# Side-chain replacements in a minibinder directed at the toxin RelE

A tyrosine on the first strand of the target marked the site examined here, where a sheet met neighbouring helices. The target was the addiction module toxin RelE from Bacteria candidate phyla, and the binder had 90 residues. All structures and binding effects described here were computed, and none was measured in a laboratory.

Target sequence: MKFIYTKGFQKSFEKLSPKQQSQVENTLKKFALDPLNIMLKNHALHGKLTGFRAIKAANDLRIVFREEQGYIFVVLINVGTHNQIY

Starting binder: QPLSLNEEAQIRFIEGTVEFLLSGVAKDINVTVKSKGKGKFEMTLTVDGKTYTFEFTIDSTAKDIIKALKARGIKVNEEFSKFILKAEEQ

Folding the sequences together gives this model.
């Protein structure tokens, strides 16, 4: 699995605390091992975010992404809290 | 001849990885990657007024990209380098 880091993800990630950045790192490691791990709560998004998916990095921390080619490539779109994402 | 989906994705992967690695440590970053055919790619990187040319392949990883930048003495964001390596490791 290769991650495609977008500018949107990059800017949002830079604003996270060191703890939140570590949570994202650990989450992406688990995601790369098994993108369908039930604990990640991988689900499709709707409305203005239709075509994207999200996984849970922490209680109020989500990673927005789009998979390509059966998770060979994962485009990282955004990261943040519920209010920052939705 | 048009690029395959895999070739287009590899270009975006290389460009995005380099831009993330240079975030906060370099200015006036310009990254362009083009296919040379047969799974080969040429990256042109302009950073801090200097232009570099790199060769990558369809199989190149984030580790390969980091190694290539450092071999040229290009300063990378070490926190983001560690993040990328850990996020993409098994």
């Amino acid at each position: 699995m290769k991650f495609i880091y977008t500018k949107g993800f990059q800017k949002s990630f830079e604003k996270l605390s060191p703890k939140q950045q570590s949570q994202v790192e650990n989450t992406l490691k688990k995601f790369a091992l098994d993108p369908l791990n039930i604990m990640l709560k991988n689900h499709a998004l709707h409305g203005k975010l239709t075509g994207f998916r999200a996984i849970k990095a922490a209680n109020d921390l989500r990673i927005v992404f789009r998979e390509e080619q059966g998770y060979i490539f994962v485009v990282l779109i955004n990261v943040g809290t519920h209010n920052q994402i939705y | 001849q048009p690029l395959s989906l895999n070739e287009e994705a590899q270009i975006r992967f290389i460009e995005g990885t380099v831009e993330f690695l240079l975030s906060g440590v370099a200015k006036d970053i310009n990254v362009t990657v083009k296919s040379k055919g047969k799974g080969k790619f040429e990256m042109t990187l302009t950073v801090d007024g200097k232009t570099y040319t790199f060769e990558f392949t369809i199989d190149s990883t984030a580790k390969d990209i980091i190694k290539a930048l450092k071999a040229r003495g290009i300063k990378v964001n070490e926190e983001f380098s560690k993040f990328i390596l850990k996020a993409e490791e098994q």

In the starting model, binder helix 1 lay across target K2, I4, Y5 and F73, while helix 3 reached target F13, V24, E25 and L28. At each step, a script made replacements in the best design so far, called the template, and the variant was compared with it.

## 1. S60A

When introduced into the binder, S60A had no appreciable effect on predicted binding. This loop residue hydrogen-bonded to target K2 through its backbone, which alanine did equally well, so the serine hydroxyl appeared dispensable. The template was kept.

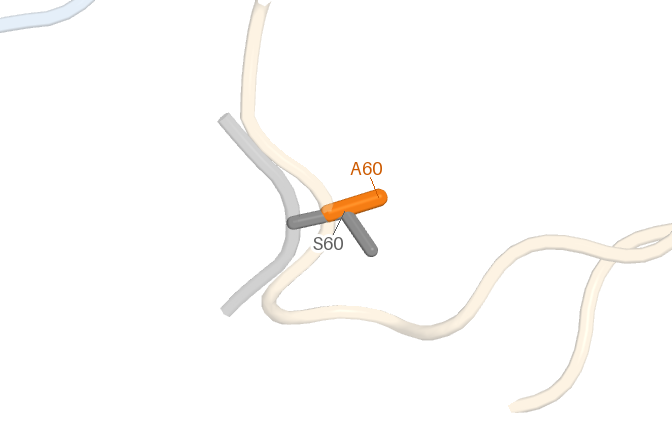
Close-up of S60A, with the old side chain gray and the new one orange; target residues, blue in these views, are too distant to be drawn. Dashes in these pictures mark polar contacts in a single prediction; some don't hold up in repeat predictions, and the text doesn't count them.

## 2. N6F and G16T

Given N6F and G16T, predicted binding dropped sharply. In helix 1, binder N6 had grazed target Q69 and F73, and binder G16 had grazed target Y5. No reliable complex was obtained; either larger side chain might have crowded the interface, and the pair was discarded.

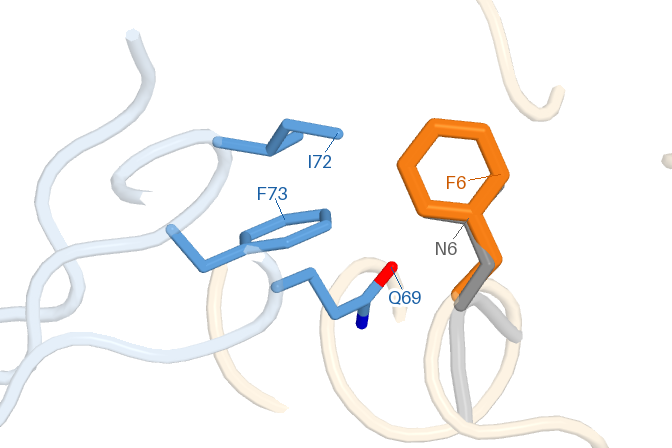
N6F, with the variant laid onto the earlier pose, beside target Q69, I72 and F73.

## 3. A87S

With A87S, the binder was predicted to hold the target about as tightly as the template did. Both alanine and serine in helix 3 rested against target L28, suggesting that a small polar group was tolerated there. Alanine was retained.

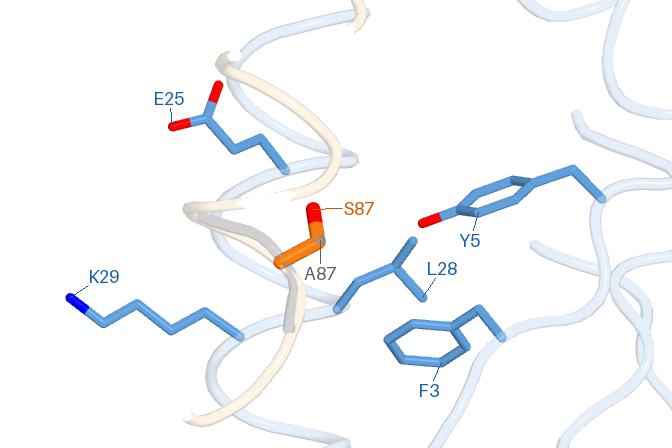
A87S among target F3, Y5, E25, L28 and K29.

## 4. G16V

Following G16V, the modelled complex showed greatly impaired binding. No dependable pose emerged, and the variant was dropped. Glycine probably let helix 1 approach target Y5, leaving no room for a branched side chain, which would also account for step 2.

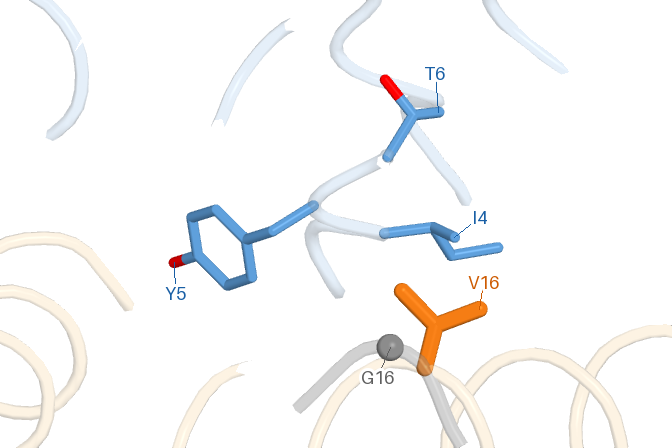
G16V beside target I4, Y5 and T6.

## 5. L5Y and Q10F

The variant carrying L5Y and Q10F came out level in predicted affinity. In helix 1, the new tyrosine went beyond leucine's slight contact with target Q69, lying against it and hydrogen-bonding to target E68. The phenylalanine touched target K2 but could not supply glutamine's hydrogen bond, and the backbone bond from binder I58 to K2 also disappeared. Gains and losses may have cancelled, and the template stood.

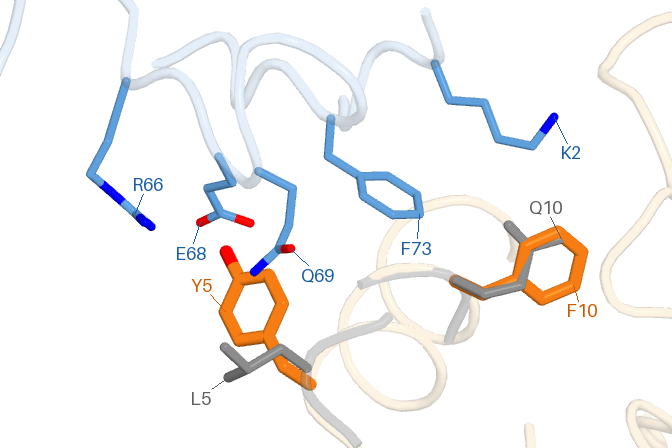
L5Y and Q10F with target K2, R66, E68, Q69 and F73.

## 6. A9R and E88A

Introduced together, A9R and E88A severely impaired predicted binding. Binder A9 in helix 1 had sat against target F73, and binder E88 in helix 3 against target F3. With no trustworthy pose, crowding by arginine could not be separated from loss of the glutamate. Neither was adopted.

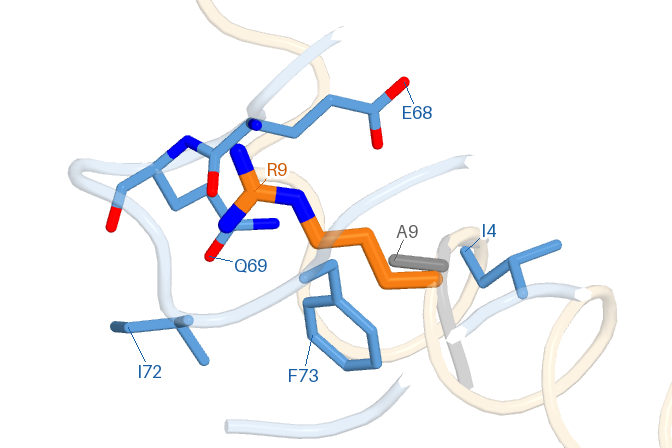
A9R, with the variant laid onto the earlier pose, near target I4, E68 and F73.

## 7. F20W

Predicted binding fell steeply with F20W. Binder F20, in helix 1, had nestled among target Y5, Q10 and F13. The variant could not be placed with confidence, perhaps because the larger indole ring did not fit that space, so phenylalanine stayed.

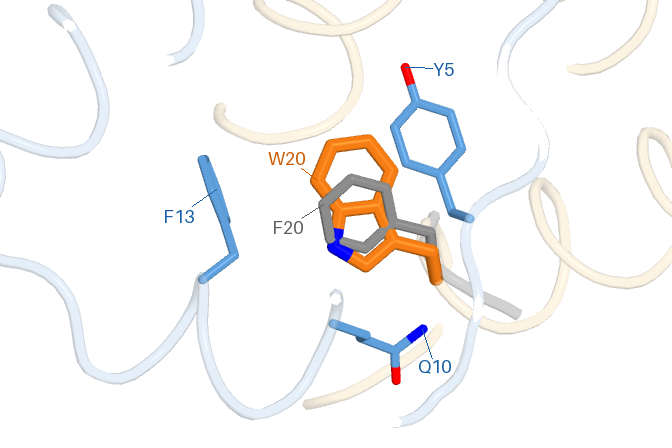
F20W, with the variant laid onto the earlier pose, among target Y5, Q10 and F13.

## 8. F83I

The F83I variant was predicted to bind about as well as the template. Its pose differed, however: binder F83 in helix 3 had filled a largely hydrophobic patch of target Y5, F13, V24, E25 and L28, whereas isoleucine met target R66 and E68. The tie therefore did not show that isoleucine suited the original patch, and the template was kept.

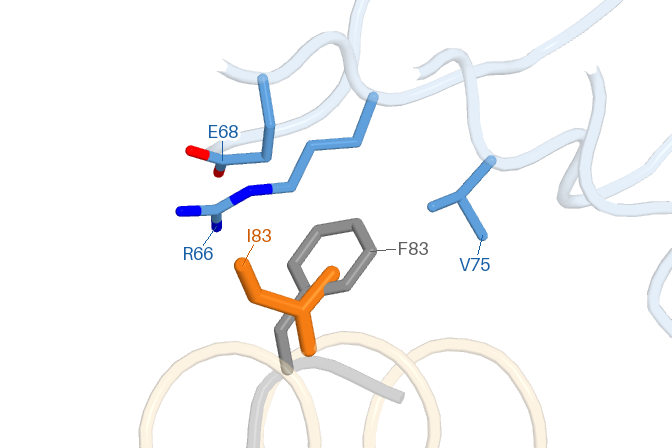
F83I, with the old binder laid onto the new pose, near target R66, E68 and V75.

## 9. F83A and A87E

After F83A and A87E, the complex showed far weaker predicted binding. No convincing pose remained, and both were rejected. Alanine would have emptied the patch around target V24, while glutamate would have brought a charge against target L28; either could have been responsible.

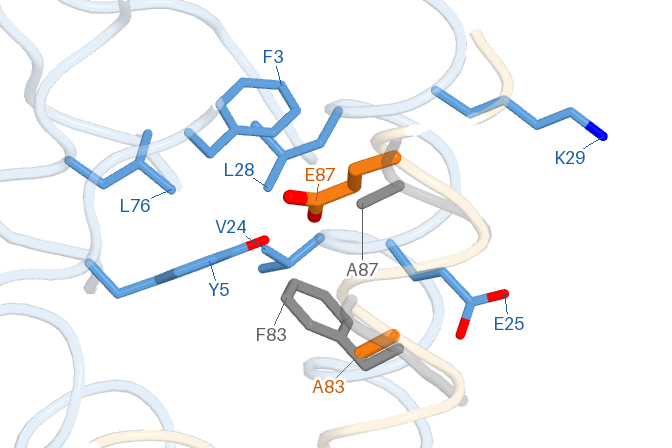
F83A and A87E, with the variant laid onto the earlier pose, near target Y5, V24, E25 and L28.

## 10. N6L and F83Y

Combining N6L with F83Y gave a large loss in predicted affinity. Leucine added bulk near target Q69 and F73, and tyrosine added a hydroxyl to a ring surrounded by mostly nonpolar groups. The pose was too uncertain to distinguish these effects, and the pair was set aside.

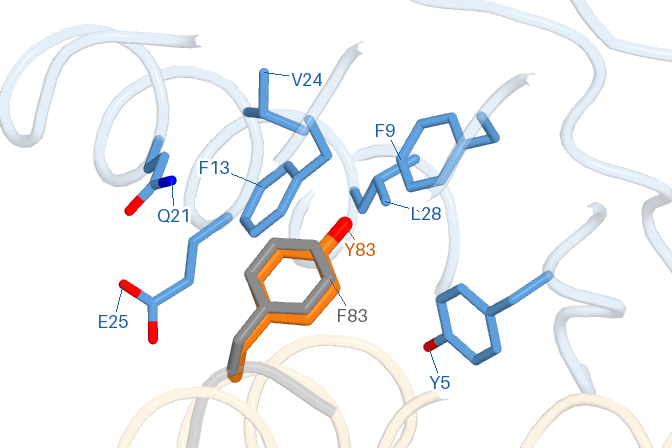
F83Y among target Y5, F9, F13, V24 and L28.

## 11. Q90L

On its own, Q90L impaired predicted binding. The binder's terminal glutamine had only brushed target L33, which did little to explain why the variant lacked a reliable pose. Glutamine was retained.

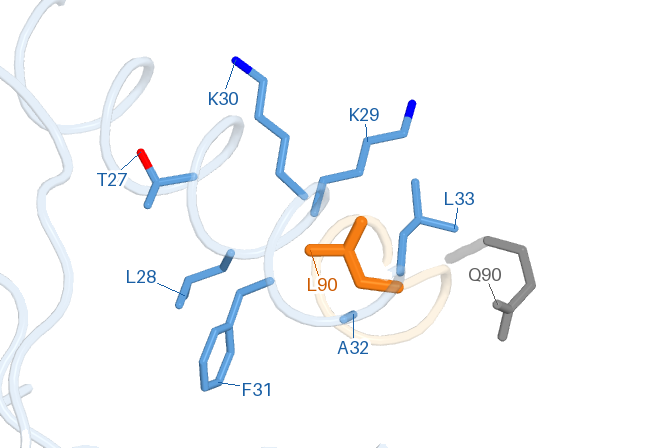
Q90L, with the variant laid onto the earlier pose, near target K29, A32 and L33.

## 12. F80I

Given F80I, predicted binding rose markedly. In helix 3, phenylalanine had touched target F13 and E14; isoleucine touched only F13, and binder E88 gained a hydrogen bond to target Y5. The smaller side chain may have let the helix settle better, although the contacts only partly explained so large a change. This variant became the template.

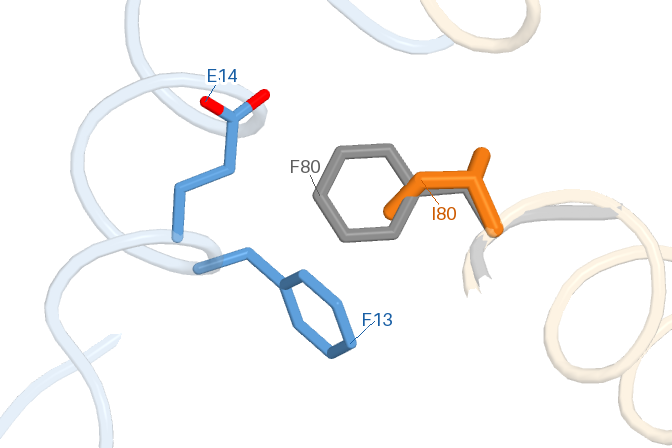
F80I beside target F13 and E14.

## 13. N6L

With N6L, the binder was predicted to hold the target more tightly, and the replacement was carried forward. Leucine made full contact with target Q69 and F73, which asparagine had merely skimmed, and binder L5 closed onto Q69. A nonpolar side chain apparently suited the aromatic F73. This cast suspicion on F83Y in step 10, although the template had since changed.

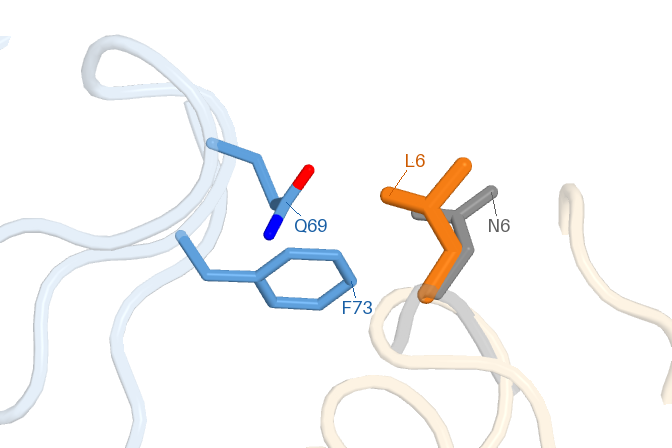
N6L beside target Q69 and F73.

## 14. F20N and A87P

Following F20N and A87P, modelled binding was much poorer. No credible pose was found, and the template stood. Asparagine removed the ring that now lay among target Y5, F9, Q10 and F13, while proline may have distorted helix 3 beside target L28; their effects were not separated.

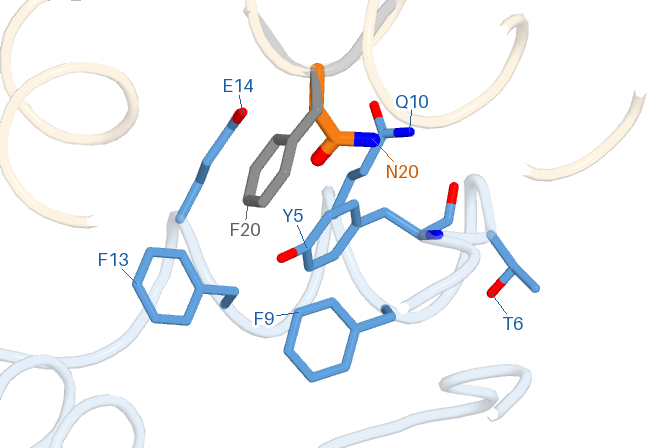
F20N, with the variant laid onto the earlier pose, among target Y5, F9, Q10 and F13.

## 15. E88P

The E88P variant lost predicted affinity and was not kept. Proline still touched target F3 but lacked the hydrogen bond to target Y5, and the salt bridge from binder E89 to target K29 vanished. The end of helix 3 thus seemed to benefit from these polar links.

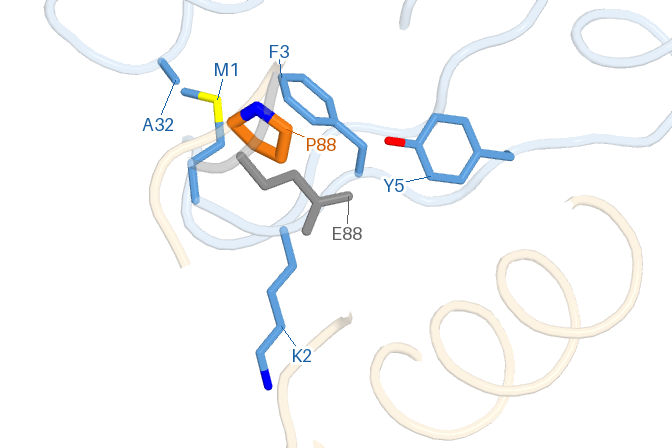
E88P near target K2, F3, Y5 and A32.

## 16. F13M and S23R

Together, F13M and S23R improved predicted binding. Methionine in helix 1 preserved phenylalanine's contacts with target K2 and F73. In the following loop, serine had hydrogen-bonded to target E14; arginine formed a salt bridge with it, hydrogen-bonded to target Q10 and lay along target K11. Meanwhile, binder I80 lost contact with target F13, and binder F83 with target Y5. The charge pairing was a plausible benefit, but neither replacement was tested alone. Both were adopted.

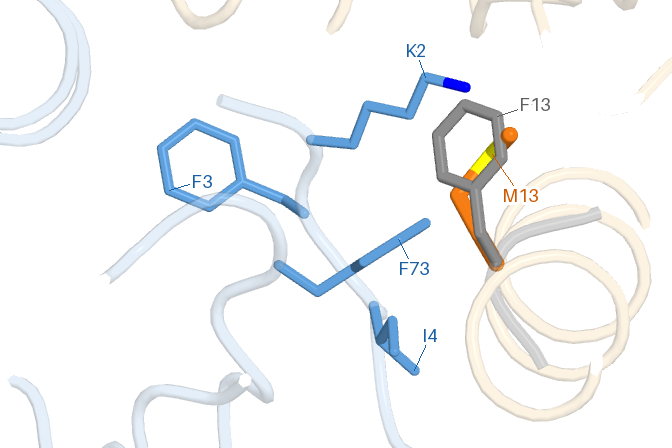
F13M beside target K2, F3, I4 and F73.

## The resulting design and the preferences of the target

The best design carried N6L, F13M, S23R and F80I. It was predicted to bind far better than the starting binder, through a confidently modelled interface.

Final binder: QPLSLLEEAQIRMIEGTVEFLLRGVAKDINVTVKSKGKGKFEMTLTVDGKTYTFEFTIDSTAKDIIKALKARGIKVNEEISKFILKAEEQ

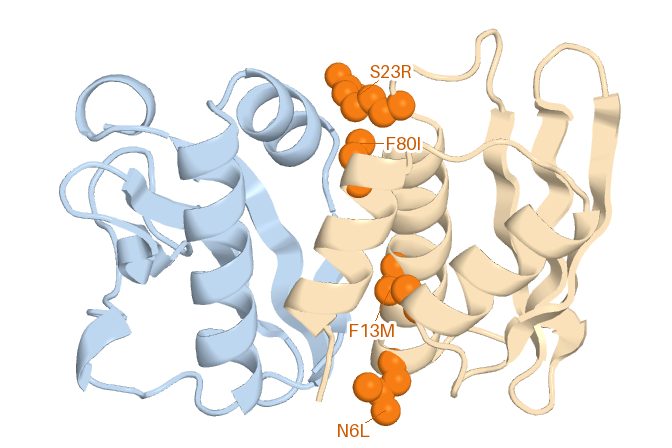
The final complex, with the target pale blue, the binder pale orange and side chains differing from the start shown as orange spheres.

The predictions favored a nonpolar core built on binder F20, against target Y5, F9 and F13, and binder F83, against target F13, V24 and L28. They favored glycine at binder position 16, a small residue at 87, and isoleucine over phenylalanine at 80. Target F73 was well served by leucine at binder position 6, alongside A9 and M13.

Around this core, the favored design paired binder R12, R23 and E89 with target E68, E14 and K29, respectively. Binder E88 hydrogen-bonded to target Y5, while binder Q10 and the backbone at 58 and 60 held target K2.

The predictions argued against branched side chains at binder position 16, tryptophan at 20, proline at 88 and leucine at 90. Every replacement of F83 came with a changed or uncertain pose. Arginine at 9, asparagine at 20, and glutamate or proline at 87 also warranted caution, although each was seen only in combination.